# Substitutions in a minibinder against a YgjP-like metallopeptidase

The target is a YgjP-like metallopeptidase domain-containing protein from the Terrabacteria group.

Target sequence: MPSNTKIEVRRSPRRRRTVSAYRDGDTTVVLVPATFSRAEEKRWVGRMLQRLEAREGRRNPGDAELHERALELARRYLDGTELPESVRWVDNQNSRWGSCTPETRTIRISRRVAGMPSWVVDYVLIHELAHLFIPHHGREFWDLVRRYPKAERARGYLEGFSAASRAESDDPCGAGEDEEELDAAEVAFDE

Starting binder: GILFENEFYSIFLNKKGRLVANLKPEAVYVVNKEFMKELRELLGVEVLSRYGSYPEPGNPRAFIHVISDDEDLYDEYVEKIKELIEEYRNR

Computed backbone of the complex, before any changes:
């Protein structure tokens, strides 16, 4: 089915040798050097759109089901007013159960959660969906998450899982900083 | 590699060589839509935030990714990020 993707090109005066692209809701944002000619811009926008499509075509098994579940939960518990653009299982996120980038409306759920009870997976999804509304974990954020009746039970499950895992491993919790990556396409070029 | 760190935040390069700021639990409240808009204007490049659910209760973090590979500007970005974080911490 065709996509109604809008394209926004942003010219960056501080960008010299790279072109980046990412999805932001229904809009694809392409970041180019301010020095590009209109012909260069058009060519690179086309290349970046193809790159994003190719990356999206390599989706993990179960991503579609996860995304549909997230939409269902957003509508049921969070009024359906902020919907994610992308929800995916990821393997390279070991320091957190899920994450959300609100600017691109992207949600990533750690594969470690896949084997847990469905009500725990639902909690992680709702937690990340709440970040589309509220960035930090204050009272307002938890008021949203608590709309899910099993939220406290799911938190307890995850806390228990983490405690048991630390008892079996020396791996420090801070390692995630060196592996913090974003799912944005980028190409460096020679002039 | 870590470029700057204190008890409230750190600024480092990720595996792809991109600049990332980590707002630790005591300072995560700094990151909001107003901060991100102001930071984007201050740096002149796109910045994206990332939040998440963490294994340890009470250890929330926010990460800010600077979408630029112009490494000659990273020292300038680091100083501007520090300035803006400190401004918001003092509000």
């Amino acid at each position: 089915m065709p996509s109604n993707t809008k394209i926004e090109v942003r010219r960056s005066p501080r960008r010299r040798r790279t072109v980046s692209a990412y999805r932001d809701g229904d809009t694809t944002v392409v970041l180019v050097p301010a020095t590009f000619s209109r012909a260069e811009e058009k060519r690179w926008v086309g290349r970046m759109l193809q790159r994003l499509e190719a990356r999206e075509g390599r989706r993990n098994p179960g991503d579609a089901e996860l995304h549909e579940r997230a939409l269902e939960l957003a509508r049921r518990y969070l009024d359906g007013t902020e919907l994610p653009e992308s929800v995916r299982w990821v393997d390279n996120q070991n320091s957190r159960w899920g994450s959300c980038t609100p600017e691109t409306r992207t949600i990533r759920i750690s594969r470690r959660v896949a084997g847990m009870p469905s009500w725990v997976v639902d909690y992680v999804l709702i937690h990340e969906l709440a970040h589309l509304f509220i960035p930090h974990h204050g009272r307002e954020f938890w008021d949203l998450v608590r709309r899910y009746p099993k939220a406290e039970r799911a938190r307890g499950y995850l806390e228990g899982f983490s405690a048991a895992s630390r008892a079996e491993s020396d791996d420090p919790c801070g390692a995630g900083e060196d592996e913090e990556e974003l799912d944005a396409a980028e190409v460096a070029f020679d002039e | 590699g870590i470029l700057f760190e204190n008890e409230f935040y750190s600024i480092f390069l990720n595996k792809k060589g991109r600049l990332v700021a980590n707002l630790k639990p005591e300072a995560v409240y700094v990151v909001n839509k107003e901060f991100m808009k102001e930071l984007r204007e201050l740096l002149g490049v796109e910045v994206l935030s990332r939040y998440g659910s963490y294994p340890e209760p009470g250890n929330p973090r926010a990460f800010i990714h600077v979408i630029s590979d112009d490494e000659d500007l990273y020292d300038e970005y680091v100083e501007k990020i520090k300035e803006l974080i400190e401004e918001y911490r003092n509000r």

Every structure and binding outcome here is a computed prediction, and none has been measured.

## 1. R50E

R50E is expected to enhance affinity greatly. On the binder's fourth strand, Arg50 forms a salt bridge with target Glu180 but sits close to the like charges of Arg96 and Arg108. Glu50 pairs with both target arginines and keeps the hydrogen bond to Ser99. Turning repulsion into attraction probably outweighs the lost bonds to target Gln93, Glu180 and Glu181. This mutant becomes the incumbent.

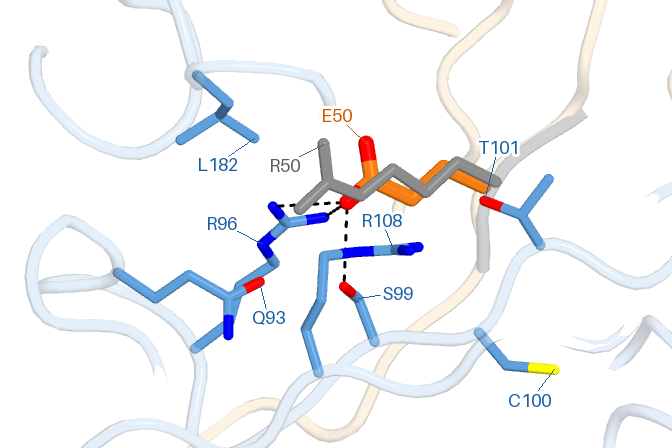
R50E near target Arg96, Ser99 and Arg108, with the old side chain gray, the new one orange and target residues blue. Dashes in these pictures mark polar contacts in a single prediction; a bond that most other predictions lack is treated as absent in the text.

## 2. K15E, G52P

Predicted binding is weaker with K15E and G52P, so the incumbent stays. Binder Glu15 brings a loop's new negative charge near target Glu181 and Glu186. On the fourth strand, Pro52 touches target Arg96 but loses glycine's backbone hydrogen bonds to His127 and His137, and neighboring Ser53 loses its backbone bond to target Glu128. Proline restricts the backbone and lacks an amide hydrogen, but either substitution could be responsible.

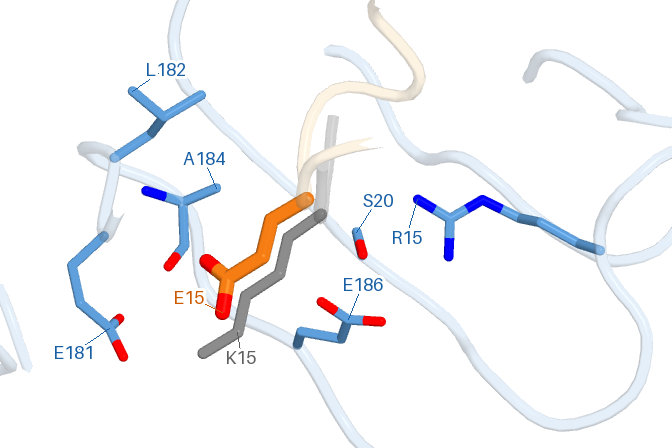
K15E near target Ser20, Glu181 and Glu186, with the old binder overlaid on the new pose.

## 3. K16M

K16M leaves predicted affinity essentially unchanged and is not kept. Binder Lys16, in a loop, only grazes target Glu186, whereas Met16 rests against Tyr22 and Leu182. These nonpolar neighbors suit methionine, but small losses at binder Phe12 and Lys15 may offset the gain.

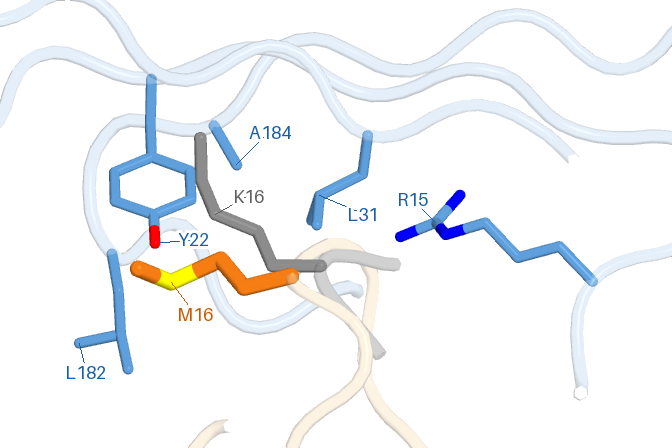
K16M beside target Tyr22 and Leu182, with the old binder overlaid on the new pose.

## 4. K16M, L42K, P60D

Together, K16M, L42K and P60D are expected to enhance affinity, and all three enter the incumbent. The pose shifts. Binder Pro60, in a loop, only brushes target His137, while the polar Asp60 hydrogen-bonds to its side chain and backbone. Met16 now lies against target Ser20, Glu181 and Ala184 and makes backbone bonds to Arg15 and Glu186. Binder position 42, in the second helix, has no lasting contact before or after. Asp60 is a plausible contributor, since K16M alone was neutral, but its effect is not isolated.

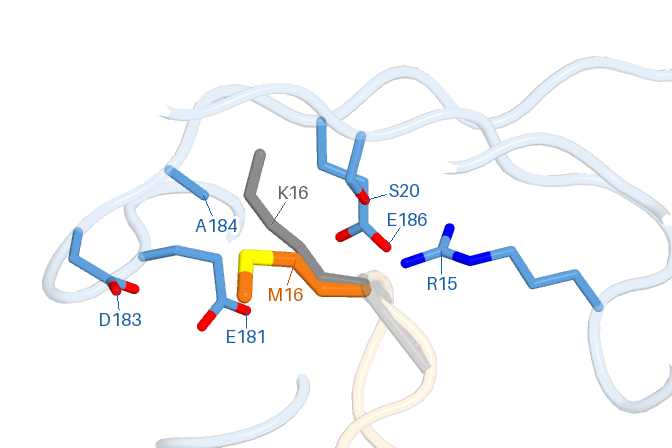
K16M among target Arg15, Ser20, Glu181, Ala184 and Glu186, with the old binder overlaid on the new pose.

## 5. L48S

With L48S, predicted binding is much weaker, and the mutant is discarded. Binder Leu48, on the fourth strand, covers target Thr101, Glu103 and Thr104. Serine reaches only Glu103, and adjacent Ser49 loses its backbone bond to target Thr101. Leucine's nonpolar bulk probably helps seat the strand.

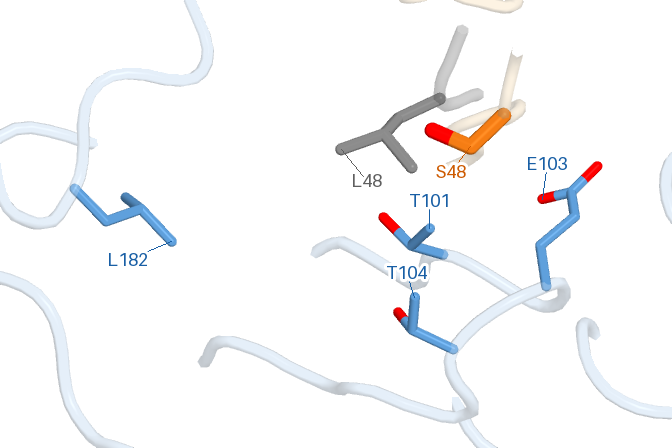
L48S beside target Thr101, Glu103, Thr104 and Leu182.

## 6. G17N, E50L

G17N with E50L is expected to reduce affinity sharply, and neither is kept. The mutant cannot be placed reliably on the target, so its contacts are unknown. Leucine cannot reproduce binder Glu50's salt bridges with target Arg96 and Arg108, a likely cost. Replacing Gly17, which skims target Arg15 from the binder's third strand, may also matter.

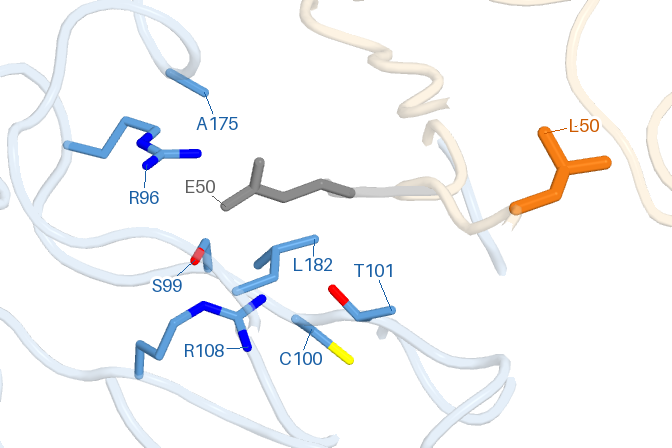
E50L near target Arg96, Ser99 and Arg108, with the mutant overlaid on the earlier design's pose.

## 7. E26P, E76Q

Predicted binding is stronger for E26P with E76Q, which becomes the incumbent. These positions, in the binder's first and third helices, make no persistent target contact before or after. The pose shifts: binder Tyr29 meets target His136 and Asn59 gains a backbone bond to His137, while Leu48 leaves target Thr101. Any benefit appears indirect, and the contacts do not reveal which substitution supplies it.

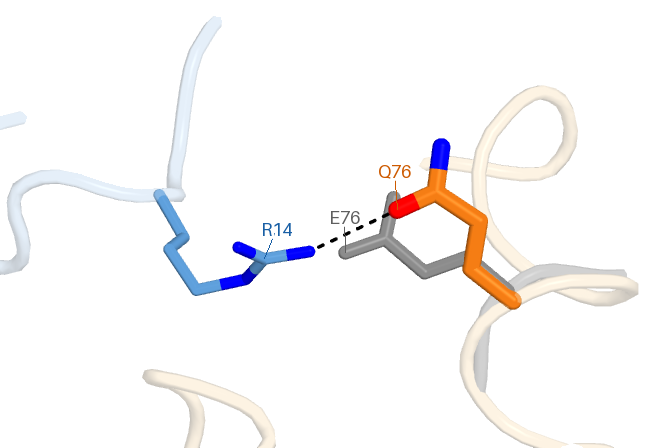
E76Q and target Arg14, with the old binder overlaid on the new pose.

## 8. S49D, E50Q, D60E

The combination of S49D, E50Q and D60E makes predicted binding far weaker and is dropped. Binder Asp49 loses serine's hydrogen bonds to target Thr101 and Glu103. Neutral Gln50 hydrogen-bonds to target Arg96 and Thr101 but cannot form salt bridges. Glu60 keeps the bond to the backbone of target His137 and loses the one to its side chain. All three give something up, so their shares are uncertain.

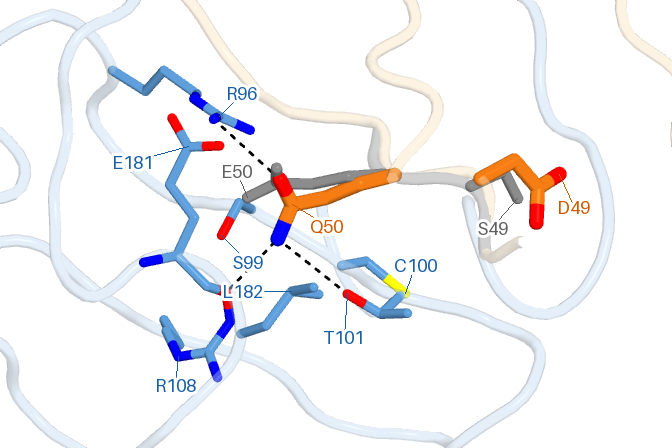
E50Q and S49D near target Arg96, Ser99, Thr101 and Arg108, with the old binder overlaid on the new pose.

## 9. D70E

No appreciable change in affinity is predicted for D70E, and the incumbent stands. Binder Asp70, in a loop, only skirts the target stretch from Arg14 to Thr18. Glu70 holds no lasting contact in the shifted pose, although binder Glu71 reaches target Arg15. Position 70 seems to contribute little.

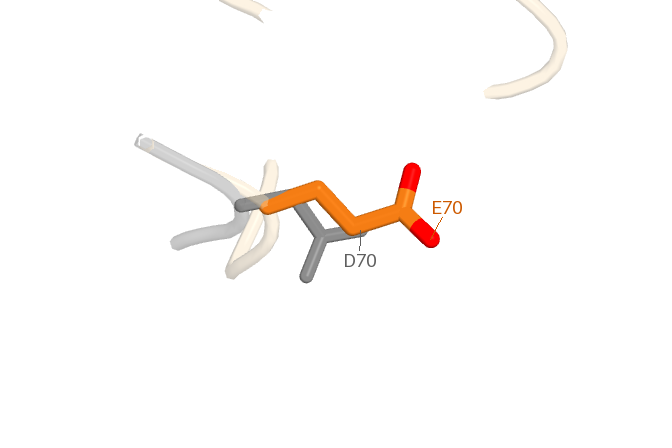
D70E, with the old binder overlaid on the new pose and no target residue near enough to draw.

## 10. D70W

D70W leaves predicted binding about where it was and is not adopted. Binder Trp70 leans against target Arg14, which aspartate only brushed. Aromatic rings can pair well with arginine, but this contact brings no evident benefit.

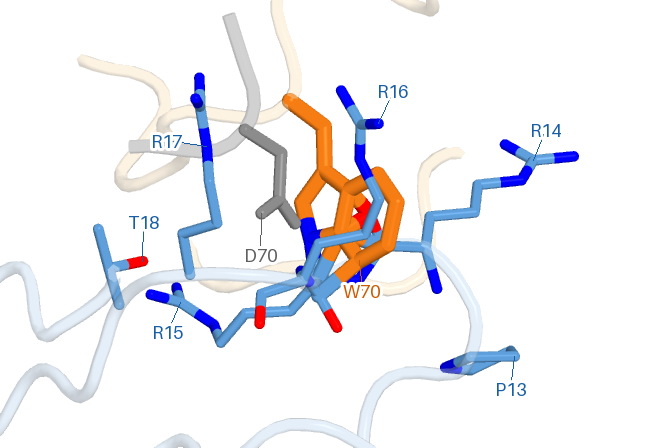
D70W beside the target stretch from Pro13 to Thr18.

## 11. S49Y

A large reduction in affinity is expected from S49Y, which is rejected. Binder Ser49 bonds to target Thr101 and Glu103 through its backbone, and to Glu103 through its hydroxyl too. The mutant has no dependable placement, but a reasonable inference is that tyrosine is too large to keep this close-range arrangement.

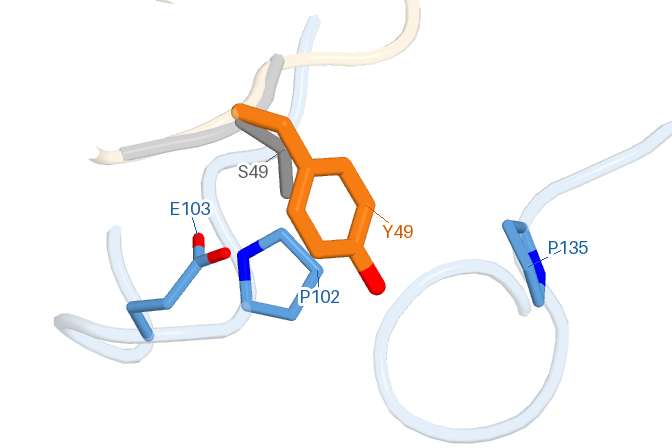
S49Y near target Pro102, Glu103 and Pro135, with the mutant overlaid on the earlier design's pose.

## 12. K15T, L48I

K15T with L48I is expected to reduce affinity, so the incumbent remains. In a shifted pose, binder Thr15 trades lysine's salt bridge with target Glu179 for a backbone bond to Ser20 and contact with Glu186. Ile48 touches target Thr101 and Glu103 but loses Thr104 and Leu182. Isoleucine's different branching may fit less well, though the two effects cannot be separated.

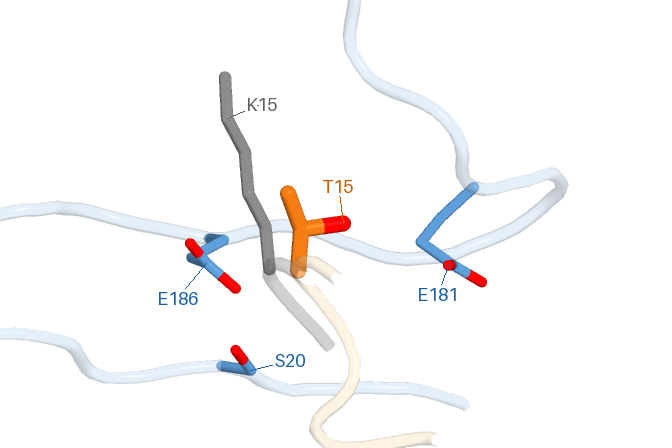
K15T near target Ser20, Glu181 and Glu186, with the old binder overlaid on the new pose.

## 13. P55L, E56M

For P55L with E56M, predicted binding is weaker, and both are set aside. In the loop after the binder's fourth strand, Leu55 keeps proline's contacts with target Ser95 and Trp97, adds Arg96, and makes backbone bonds to Ser95 and Ser162. Met56 only grazes the target, where glutamate had no stable contact. The pose shifts, and binder Asn59 and His65 lose their hold on target His137 and Leu182, respectively. Those losses, or the loss of proline's rigidity, may outweigh the local gains.

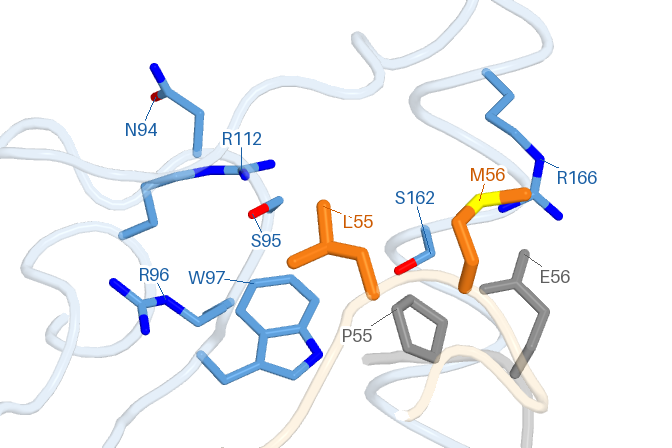
P55L and E56M near target Ser95, Arg96, Trp97 and Ser162.

## 14. N14K, L43Q, S68R

N14K, L43Q and S68R together are expected to reduce affinity markedly, and none is retained. On the binder's fifth strand, Ser68 has a backbone bond to target Glu186, whereas Arg68 loses it and sits near the like charge of target Arg14. Gln43, in the second helix, loses leucine's backbone bond to that arginine. Lys14 gives up only a faint contact with target Glu180. Repulsion and lost bonds are both plausible causes.

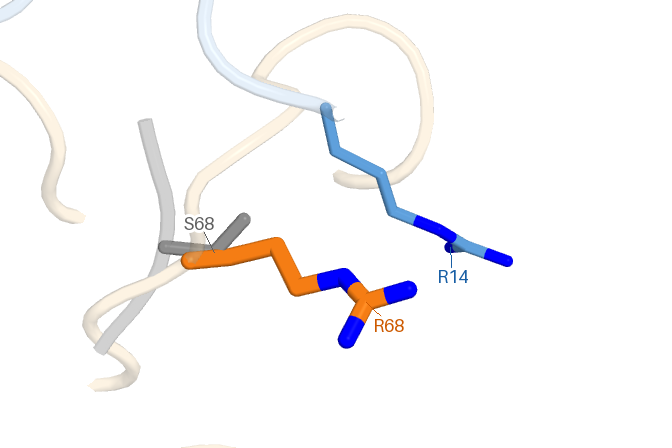
S68R near target Arg14, with the old binder overlaid on the new pose.

## 15. K15G, R40D, E46R

Predicted affinity holds level with K15G, R40D and E46R, so the incumbent is unchanged. The pose shifts, and binder Gly15 loses the salt bridge with target Glu179. Asp40 gives up a marginal contact with target Glu103, and Arg46 only brushes Glu103 and Thr104, where glutamate rested on Tyr22. The lost contacts appear dispensable or compensated, perhaps by binder Leu48 regaining target Thr101.

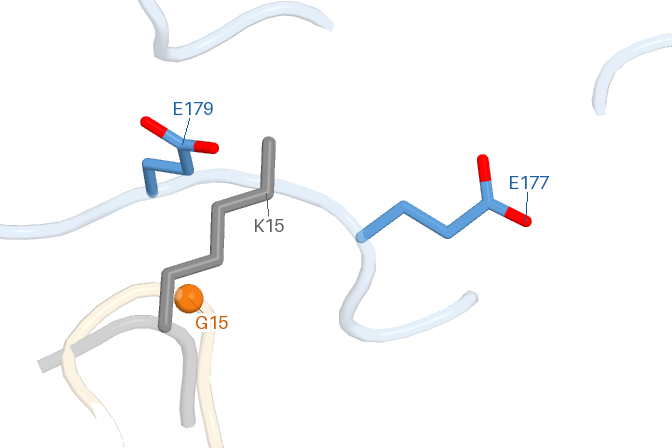
K15G near target Glu177 and Glu179.

## 16. S49N

S49N makes predicted binding much weaker and is not carried forward. Binder Asn49 keeps the backbone bonds to target Thr101 and Glu103 but loses the side-chain bond to Glu103. The pose shifts, and binder Ser53 and Pro55 come away from target Trp97 and Ser95, respectively. As with tyrosine and aspartate, the result suggests that this site needs serine's small size and closely placed hydroxyl.

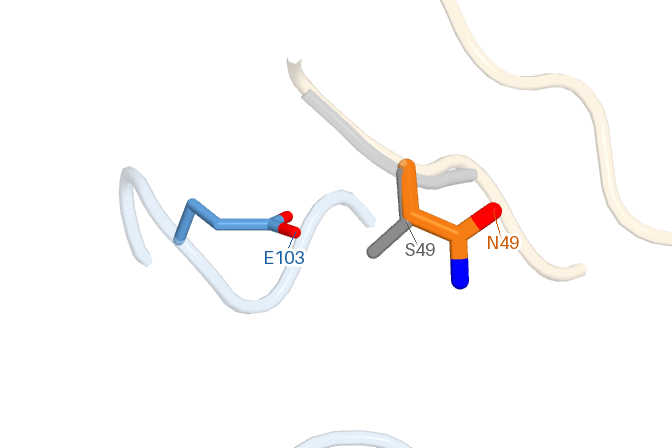
S49N beside target Glu103, with the old binder overlaid on the new pose.

## 17. L43Q, I67M, D70E

Affinity is expected to fall steeply with L43Q, I67M and D70E, and the incumbent stays. In the incumbent, binder Leu43 and the fifth strand's Ile67 make backbone bonds to target Arg14 and Arg15, respectively. The mutant's placement is too uncertain for contacts to explain the outcome. D70E alone was neutral, which points toward the other two, and both mutants carrying L43Q fare badly, though it is never tested alone.

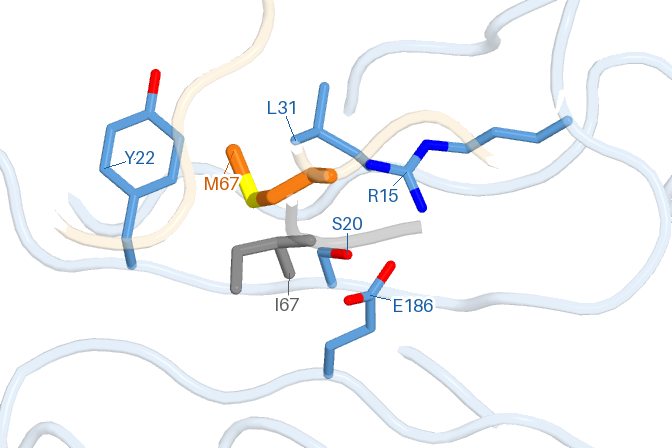
I67M near target Arg15, Ser20, Tyr22, Leu31 and Glu186.

## The best design

The best design is mutant 7, carrying K16M, E26P, L42K, R50E, P60D and E76Q. Its interface is modelled with confidence, and its predicted binding is far stronger than the starting binder's.

Final binder: GILFENEFYSIFLNKMGRLVANLKPPAVYVVNKEFMKELREKLGVEVLSEYGSYPEPGNDRAFIHVISDDEDLYDQYVEKIKELIEEYRNR

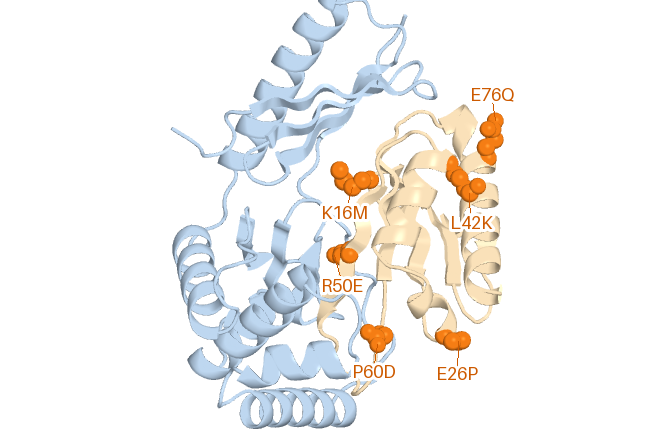
The whole final complex, with the target pale blue, the binder pale orange and the side chains that differ from the start as orange spheres.

## What this target wants from a binder

The predictions favor an interface built on binder residues 48 to 53, a strand that pairs with the target's backbone from Trp97 to Cys100. The clearest preferences are glutamate at 50, facing target Arg96 and Arg108, serine at 49, bonding to Glu103, and leucine at 48, covering Glu103, Thr104 and Leu182. Binder Tyr51 rests against target Pro102, His131 and Pro135, and Ser53 bonds to Glu128, though neither is varied.

Evidence from combined substitutions is less firm. It favors glycine at binder position 52, proline at 55, a hydrogen-bonding aspartate at 60 beside target His137, and keeping Leu43, Ile67 and Ser68. Binder position 70 tolerates both glutamate and tryptophan, and Met16 brings no predicted gain alone.

The predictions argue against arginine at binder position 50, larger side chains at 49 and a small polar one at 48. More tentatively, they disfavor neutral residues at 50, proline at 52, and like charges next to target Arg14 or Glu181 and Glu186.